The target is a DUF1330 domain-containing protein from a Gammaproteobacteria bacterium: MSAYIICDVQVKDRDYLQQYLDLSVHTLKPYGGQFLAQAGDLEIIEGDWKPGVLVIAEFPSMGKARAWYESVEYSKALKVKPLALSRNMILVDGVHRHQPP

The starting design is a 92-residue helical minibinder: SKEELRALEQRADFQFSYIAYLKKQNPDYKDLYEEFSKLYEKFKKIAKKIKKLPEDDEEVEELIEELREIQRELQKVMRKLRRRIRRRQRRQ

Predicted starting complex, target first:
């Protein structure tokens, strides 16, 4: 069972971005989180969405992702975030894999 | 266009900050940080040059193509980084 945090990020300031990352990156692993994409090259195939920086993180469940976002550890990063970046952030439930018989 | 410049620069800035974080956590990432930094410095110099030109200057598209080439090299470094992270996670 998997869930995904997906962010479209606009960087405001590189020094504050550094501080935000120093406080945030290590907070995912205790909740089973891992990054699948972090500012990778992207190609707009169709539509009007023009993301800047795209970040995708995978968690074992919706509940684990929420617990991470609400954690005391991550809250320290959230205090710096408004100086570092703005973003649209969603959490979406993933499709469960079927194992063939 | 200068909108494309903004997007390329934001991705490079984010990636640089992330690899800098990792190097601070573990010196085993220092070589990848140094490789990224050399490319990133070149990237930022070209980006600064584009910002000084008018939007319709004919040189702008040529310089943006140079940035795209550097961005592809930065992606190669990021792939090496991800492989190394996976390797270390298996040991822990």
């Amino acid at each position: 069972m998997s869930a995904y945090i997906i962010c479209d990020v606009q960087v405001k300031d590189r020094d504050y971005l550094q501080q935000y990352l120093d406080l945030s990156v290590h907070t995912l692993k205790p909740y089973g989180g891992q990054f699948l994409a972090q500012a990778g090259d992207l190609e707009i195939i169709e539509g009007d969405w023009k993301p800047g920086v795209l970040v995708i993180a995978e968690f074992p469940s919706m509940g684990k992702a929420r617990a991470w976002y609400e954690s005391v550890e991550y809250s320290k990063a959230l205090k710096v975030k408004p100086l570092a970046l703005s973003r649209n952030m969603i959490l979406v439930d993933g499709v469960h894999r079927h194992q063939p018989p | 266009s200068k909108e494309e410049l903004r997007a390329l620069e934001q991705r490079a800035d984010f990636q640089f900050s992330y690899i800098a974080y990792l190097k601070k956590q573990n010196p085993d990432y220092k070589d990848l940080y140094e490789e990224f930094s050399k490319l990133y410095e070149k990237f930022k110099k070209i980006a600064k040059k584009i910002k000084k030109l008018p939007e319709d200057d004919e040189e702008v598209e040529e310089l943006i193509e140079e940035l795209r080439e550097i961005q592809r090299e930065l992606q190669k470094v990021m792939r090496k980084l991800r492989r190394r992270i996976r390797r270390r996670q298996r040991r822990q």

The target's site combines a helical stretch from Arg14 to Lys29, strands carrying Val9, Val11, Gln38, Val53 and Val55, and loops around Asp41 and Pro51. All structures and binding effects here are inferred by computation, not measured. Mutated residues always belong to the binder, and their contact partners to the target.

What happens with leucine in place of Gln15 and tyrosine in place of Gln92? Gln15, on the first helix, hydrogen-bonds to the Ala39 backbone, while the terminal Gln92 grazes Lys29.

Prediction: The step is neutral, so the start remains the working design. Leu15 rests against Ala39, perhaps offsetting the lost bond, and Tyr92 finds no lasting partner.

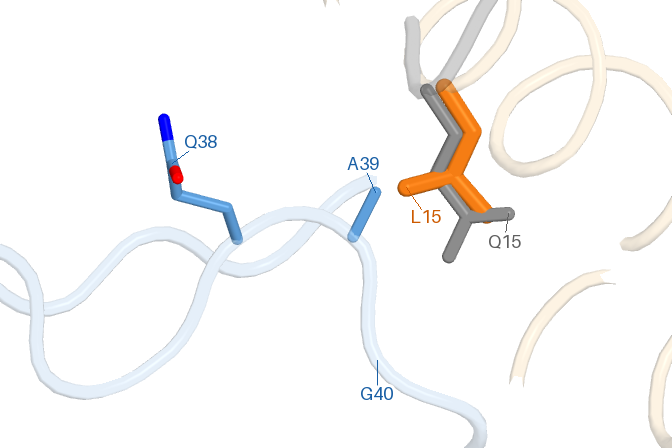
Leucine (orange) in place of Gln15 (gray), with target Gln38, Ala39 and Gly40 in blue. Dashes in these pictures mark polar contacts in a single prediction; some don't hold up in repeat predictions, and the text doesn't count them.

What about leucine in place of Arg6, tyrosine in place of Phe14 and arginine in place of Tyr21? Arg6 hydrogen-bonds to target Gln10, Phe14 sits among target Leu17, Ala39, Val53 and Val55, and Tyr21 lies against Asp22 and Val25.

Prediction: Binding is expected to be impaired. Tyr14 gains a hydrogen bond to Gln38, but Leu6 loses touch and position 21 gives up its ring. Either loss could be responsible.

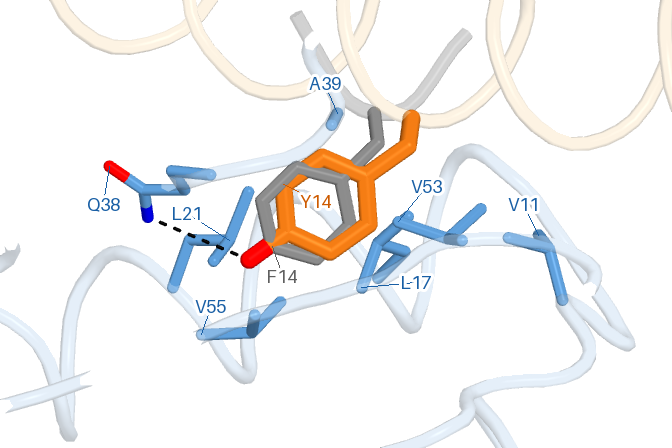
Tyrosine in place of Phe14, among target Leu17, Gln38, Val53 and Val55.

How does the design fare with alanine in place of Ser17 and arginine in place of Lys23? Ser17 touches target Leu17 and Gln18, whereas Lys23 has no regular partner.

Prediction: Neutral, and neither mutation is kept. Alanine preserves serine's contacts, suggesting that the hydroxyl adds little.

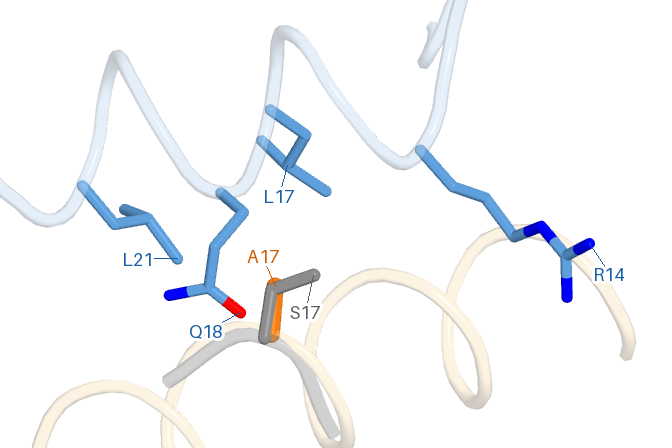
Alanine in place of Ser17, beside target Leu17 and Gln18.

What follows from asparagine in place of Asp13 and methionine in place of Gln92? Asp13 lies against Arg14, and Gln92 skims Lys29.

Prediction: The pair is deleterious. Asn13 only brushes target Arg14 and Leu17, and Met92 makes no stable contact. Removing a negative charge beside arginine is the likely cost.

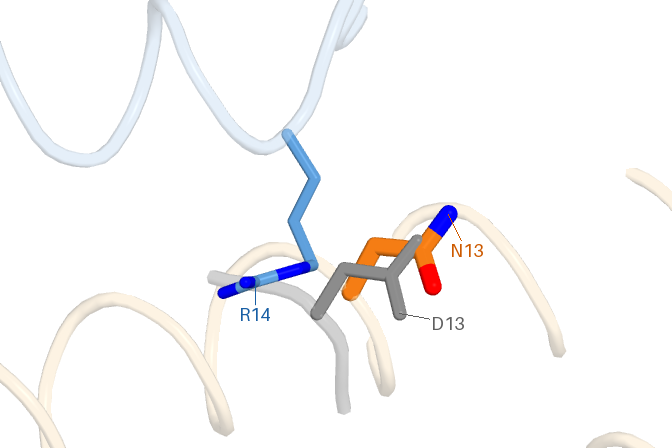
Asparagine in place of Asp13, beside target Arg14.

What about asparagine in place of both Ala20 and Gln75? Ala20 scarcely reaches Gln18, while Gln75, on the third helix, leans on Asp41.

Prediction: The step is beneficial, and both mutations enter the working design. Asn20 settles against Gln18 as Asn75 draws back from Asp41. Longer polar reach at position 20 may help, though neither change is tested alone.

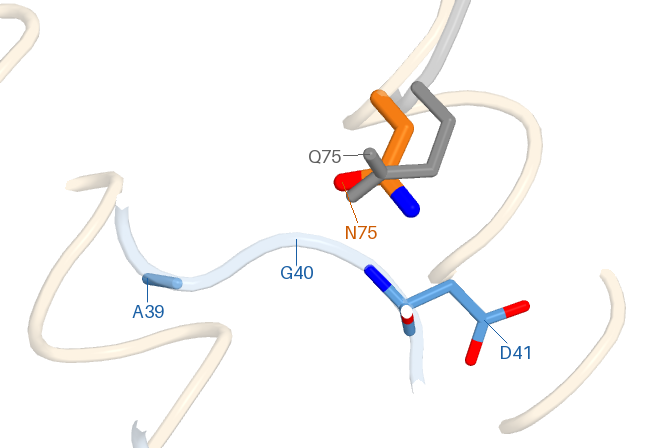
Asparagine in place of Gln75, near target Ala39, Gly40 and Asp41.

What comes of leucine in place of Ser17, arginine in place of Lys23 and glutamate in place of Gln89? Ser17 now hydrogen-bonds to the Arg14 backbone and touches target Leu17 and Gln18. The others lack steady partners.

Prediction: These mutations are expected to improve binding, and all carry forward. The new leucine lies across target Arg14, Leu17 and Gln18, plausibly burying more nonpolar surface. Binder Asp13 also gains a salt bridge to Arg14, and Glu89 grazes Lys29, so the credit may be shared.

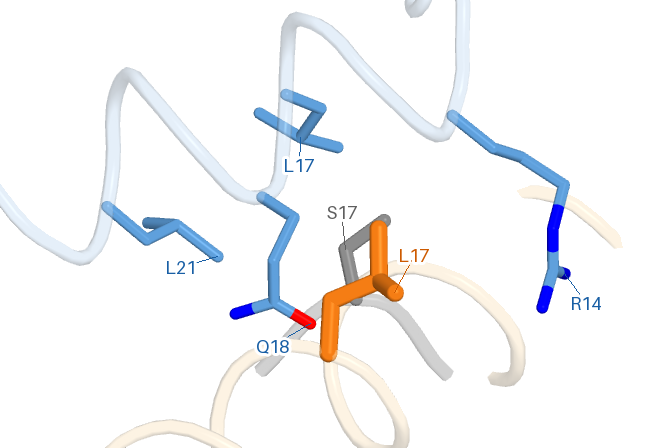
Leucine in place of Ser17, with target Arg14, Leu17 and Gln18.

How about tyrosine in place of both Gln10 and Phe14, with arginine in place of Lys44? Binder Gln10 hydrogen-bonds to the Val11 backbone, Phe14 occupies the largely hydrophobic pocket by Val53, and Lys44, on the second helix, sits near Arg14.

Prediction: The effect is neutral, and the working design stands. Tyr10 trades its backbone bond for packing, Tyr14 stays in the pocket, and Arg44 still puts a positive charge beside Arg14.

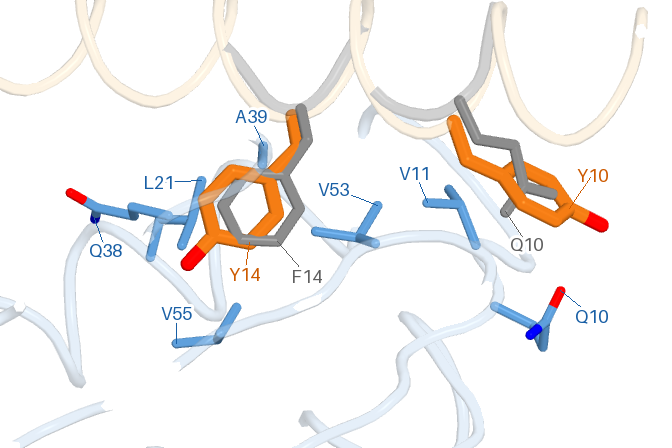
Tyrosines in place of Phe14 and Gln10, with target Gln10, Val11, Gln38 and Val53.

What happens with tyrosine in place of Leu17, tryptophan in place of Tyr18 and arginine in place of Asn75? The leucine covers target Arg14, Leu17 and Gln18, Tyr18 touches Val25 and Gln38, and Asn75 skims Gly40 and Asp41.

Prediction: Strongly deleterious, although Trp18 reaches Phe35 and Arg75 pairs with Asp41. The bulkier rings may unsettle their neighbors, since binder Asp13 loses its salt bridge.

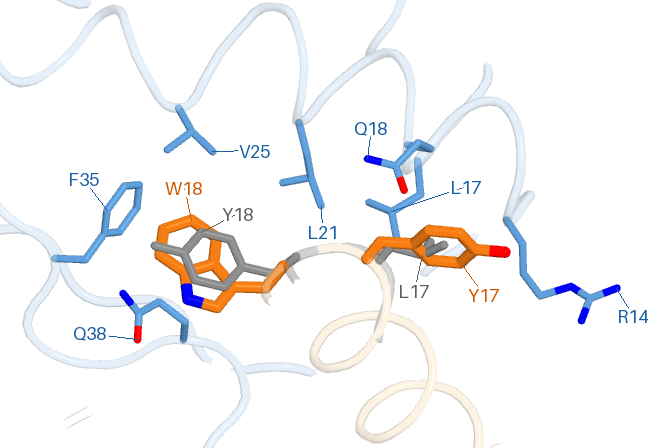
Tyrosine in place of Leu17 and tryptophan in place of Tyr18, with target Arg14, Val25 and Phe35.

What about alanine in place of Leu5, tryptophan in place of Phe14 and tyrosine in place of Arg82? Leu5 is off the interface, Phe14 sits in its pocket, and Arg82 hydrogen-bonds to Gln38 from the third helix.

Prediction: This combination is beneficial and becomes the working design. Trp14 keeps phenylalanine's partners, adds Val9 and Val55, and hydrogen-bonds to Gln38, which Tyr82 merely brushes. Ala5 remains out of contact, so a better-filled pocket is the likeliest explanation, though unproven.

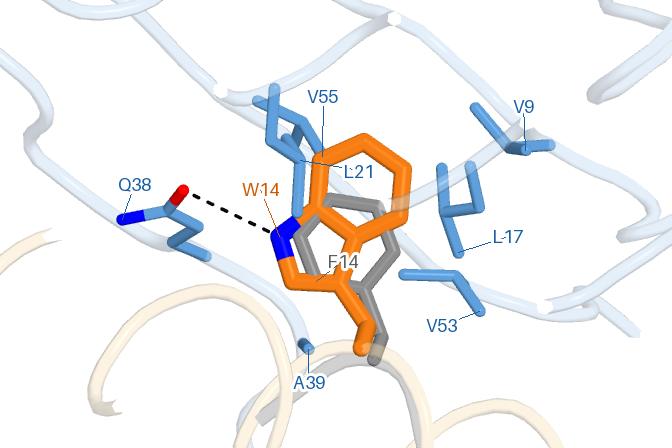
Tryptophan in place of Phe14, among target Val9, Leu21, Gln38 and Val55.

What changes with methionine in place of Leu17, asparagine in place of Gln71 and lysine in place of Arg86? The leucine rests on target Arg14, Leu17 and Gln18, Gln71 meets Asp41, and Arg86 has no consistent partner.

Prediction: The step is neutral and is set aside. Met17 keeps the same contacts, apparently serving as well as leucine, and Asn71 hydrogen-bonds to Asp41.

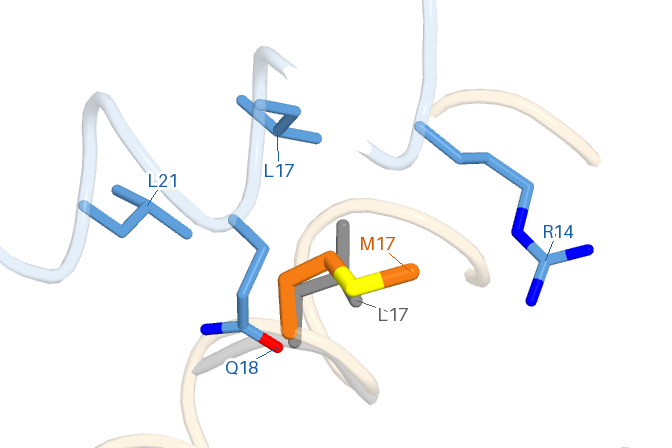
Methionine in place of Leu17, with target Arg14, Leu17 and Gln18.

How about glutamine in place of Tyr18 and phenylalanine in place of Tyr82? Tyr18 spans Val25 and Gln38, and Tyr82 just reaches Gln38.

Prediction: Modelled binding is severely impaired. The new glutamine retains Gln38 but loses Val25, and Phe82 falls out of contact. The ring at position 18 probably supplies nonpolar cover that glutamine cannot.

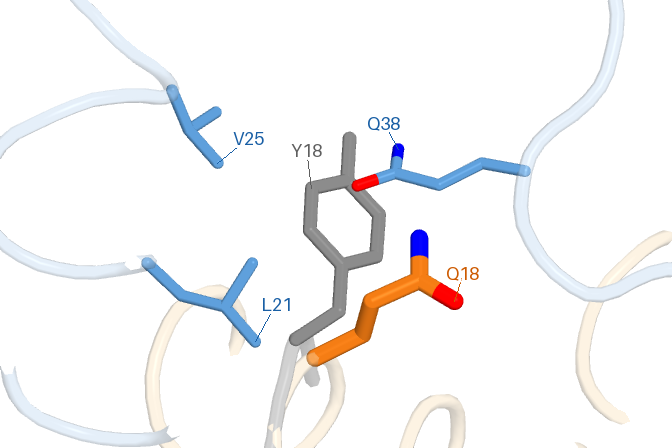
Glutamine in place of Tyr18, near target Leu21, Val25 and Gln38.

What follows from methionine in place of Ala7, isoleucine in place of Trp14 and arginine in place of Gln71? Ala7 grazes Pro51, Trp14 fills the pocket, and Gln71 touches Asp41.

Prediction: The result is highly deleterious. Met7 remains peripheral and Arg71 gains a salt bridge to Asp41, but Ile14 loses Val9, Leu21, Gln38 and Val55. Binder Gln10 also loses its hydrogen bonds. An underfilled pocket likely outweighs the new charge pair.

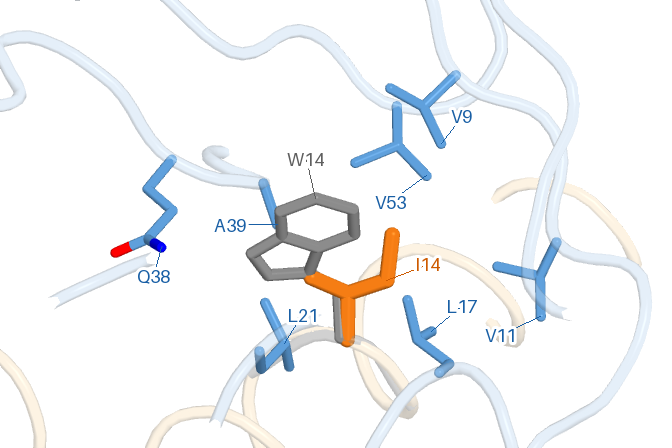
Isoleucine in place of Trp14, among target Val9, Val11, Leu17 and Val53.

What about isoleucine in place of Phe16 and arginine in place of Tyr21? Phe16 lightly touches Arg14, while Tyr21 covers Asp22 and Val25.

Prediction: The pair is expected to impair binding greatly. Ile16 stays marginal. Arg21 forms a salt bridge with Asp22 while binder Lys24 loses its own, so the design seems to sacrifice a ring merely to exchange charge partners.

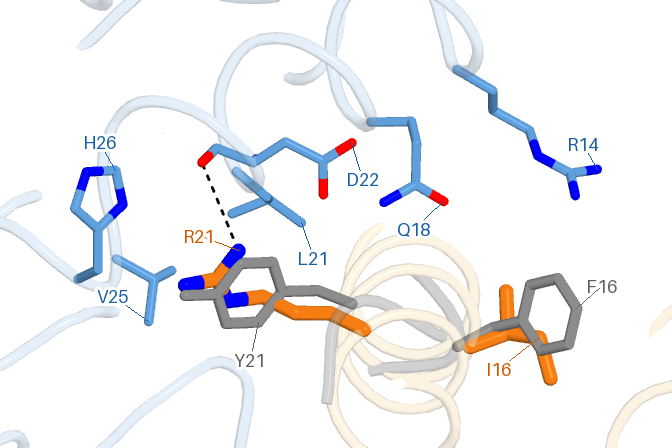
Arginine in place of Tyr21 and isoleucine in place of Phe16, with target Arg14, Asp22 and Val25.

What comes of tyrosine in place of both Trp14 and Asn75, with isoleucine in place of Tyr21? Trp14 reaches Val9 and bonds to Gln38, Asn75 skims Asp41, and Tyr21 rests on Asp22 and Val25.

Prediction: Deleterious. Tyr75 hydrogen-bonds to the Gly40 and Asp41 backbone, but Tyr14 loses Val9 and the Gln38 bond, and Ile21 leaves Asp22. The first helix's losses appear to dominate.

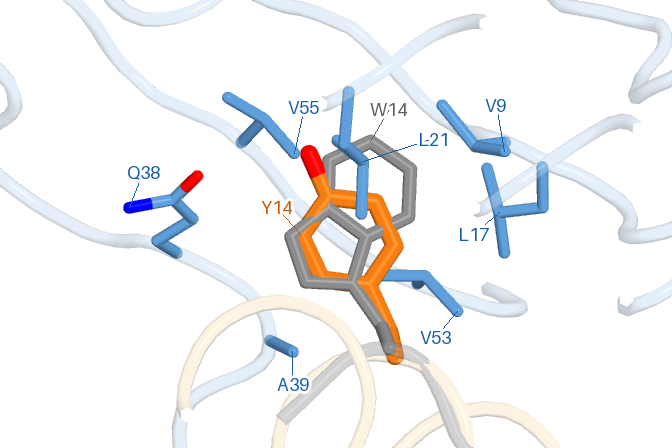
Tyrosine in place of Trp14, among target Val9, Gln38, Val53 and Val55.

What happens with glutamine in place of Leu17, alanine in place of Tyr18 and phenylalanine in place of Tyr40? The leucine lies on target Arg14, Leu17 and Gln18, Tyr18 meets Val25 and Gln38, and Tyr40 hydrogen-bonds to Arg14.

Prediction: Together they are strongly deleterious. The new glutamine adds hydrogen bonds to Arg14 and Gln18, yet Ala18 hardly reaches the target and Phe40 lacks the bonding hydroxyl. Lost packing at position 18 is again a plausible cause.

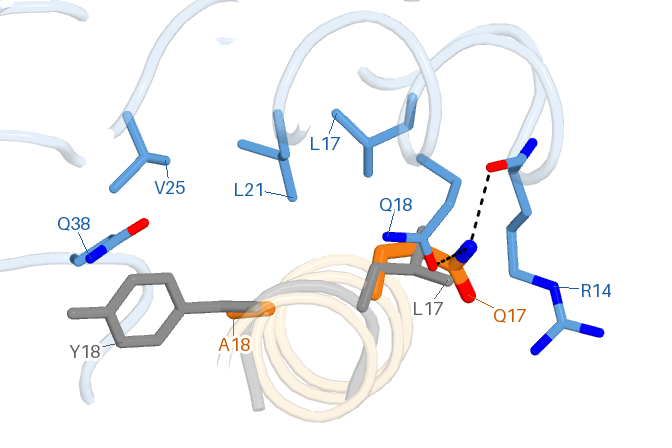
Glutamine in place of Leu17 and alanine in place of Tyr18, with target Arg14, Gln18, Val25 and Gln38.

How about alanine in place of Leu17, glutamine in place of Asn20 and arginine in place of Tyr82? The leucine spans target Arg14, Leu17 and Gln18, Asn20 now hydrogen-bonds to Gln18, and Tyr82 brushes Gln38.

Prediction: Computed binding is impaired. Ala17 retains only target Leu17, Gln20 touches Gln18 without the bond, and Arg82 stays peripheral. A looser fit against the target's helix is the probable reason.

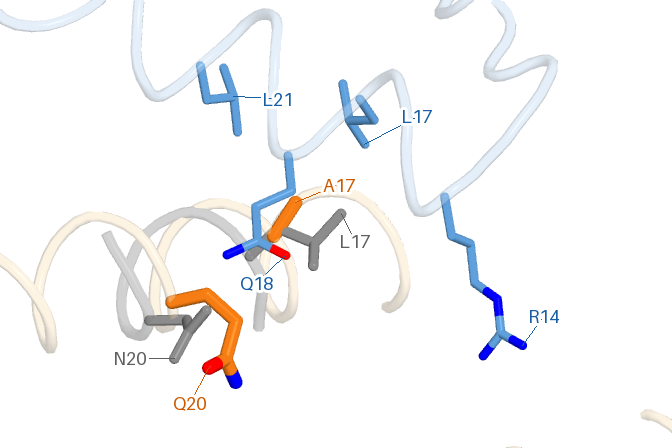
Alanine in place of Leu17 and glutamine in place of Asn20, with target Arg14, Leu17 and Gln18.

The best design overall carries Ala5, Trp14, Leu17, Asn20, Arg23, Asn75, Tyr82 and Glu89, and is predicted to improve greatly on the start, with a confidently modelled interface: SKEEARALEQRADWQFLYINYLRKQNPDYKDLYEEFSKLYEKFKKIAKKIKKLPEDDEEVEELIEELREIQRELNKVMRKLYRRIRRRERRQ

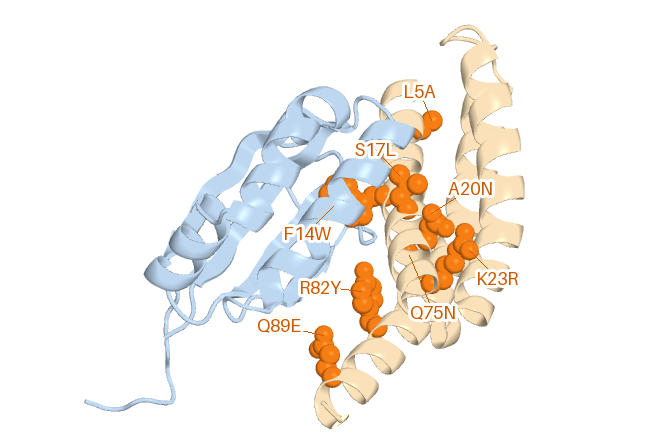
The final complex, with the target pale blue, the binder pale orange and side chains that differ from the start as orange spheres.

For this target, the predictions favor an interface carried by the binder's first helix. Position 14 suits tryptophan, which fills the hydrophobic pocket and bonds to target Gln38. Position 17 suits a medium-sized nonpolar side chain, leucine or methionine, and positions 18 and 21 do best as tyrosines against target Val25. Around this core, the favored design has an acid at 13 for target Arg14, asparagine at 20 for Gln18 and lysine at 24 for Asp22, while binder Gln10, Arg11 and Gln15 hydrogen-bond to the target's backbone.

Although the mutations come in groups, the predictions consistently argue against shrinking Trp14 or replacing Tyr18 or Tyr21. New salt bridges or hydrogen bonds at the target's Asp41 loop do not rescue any step that disturbs that aromatic core.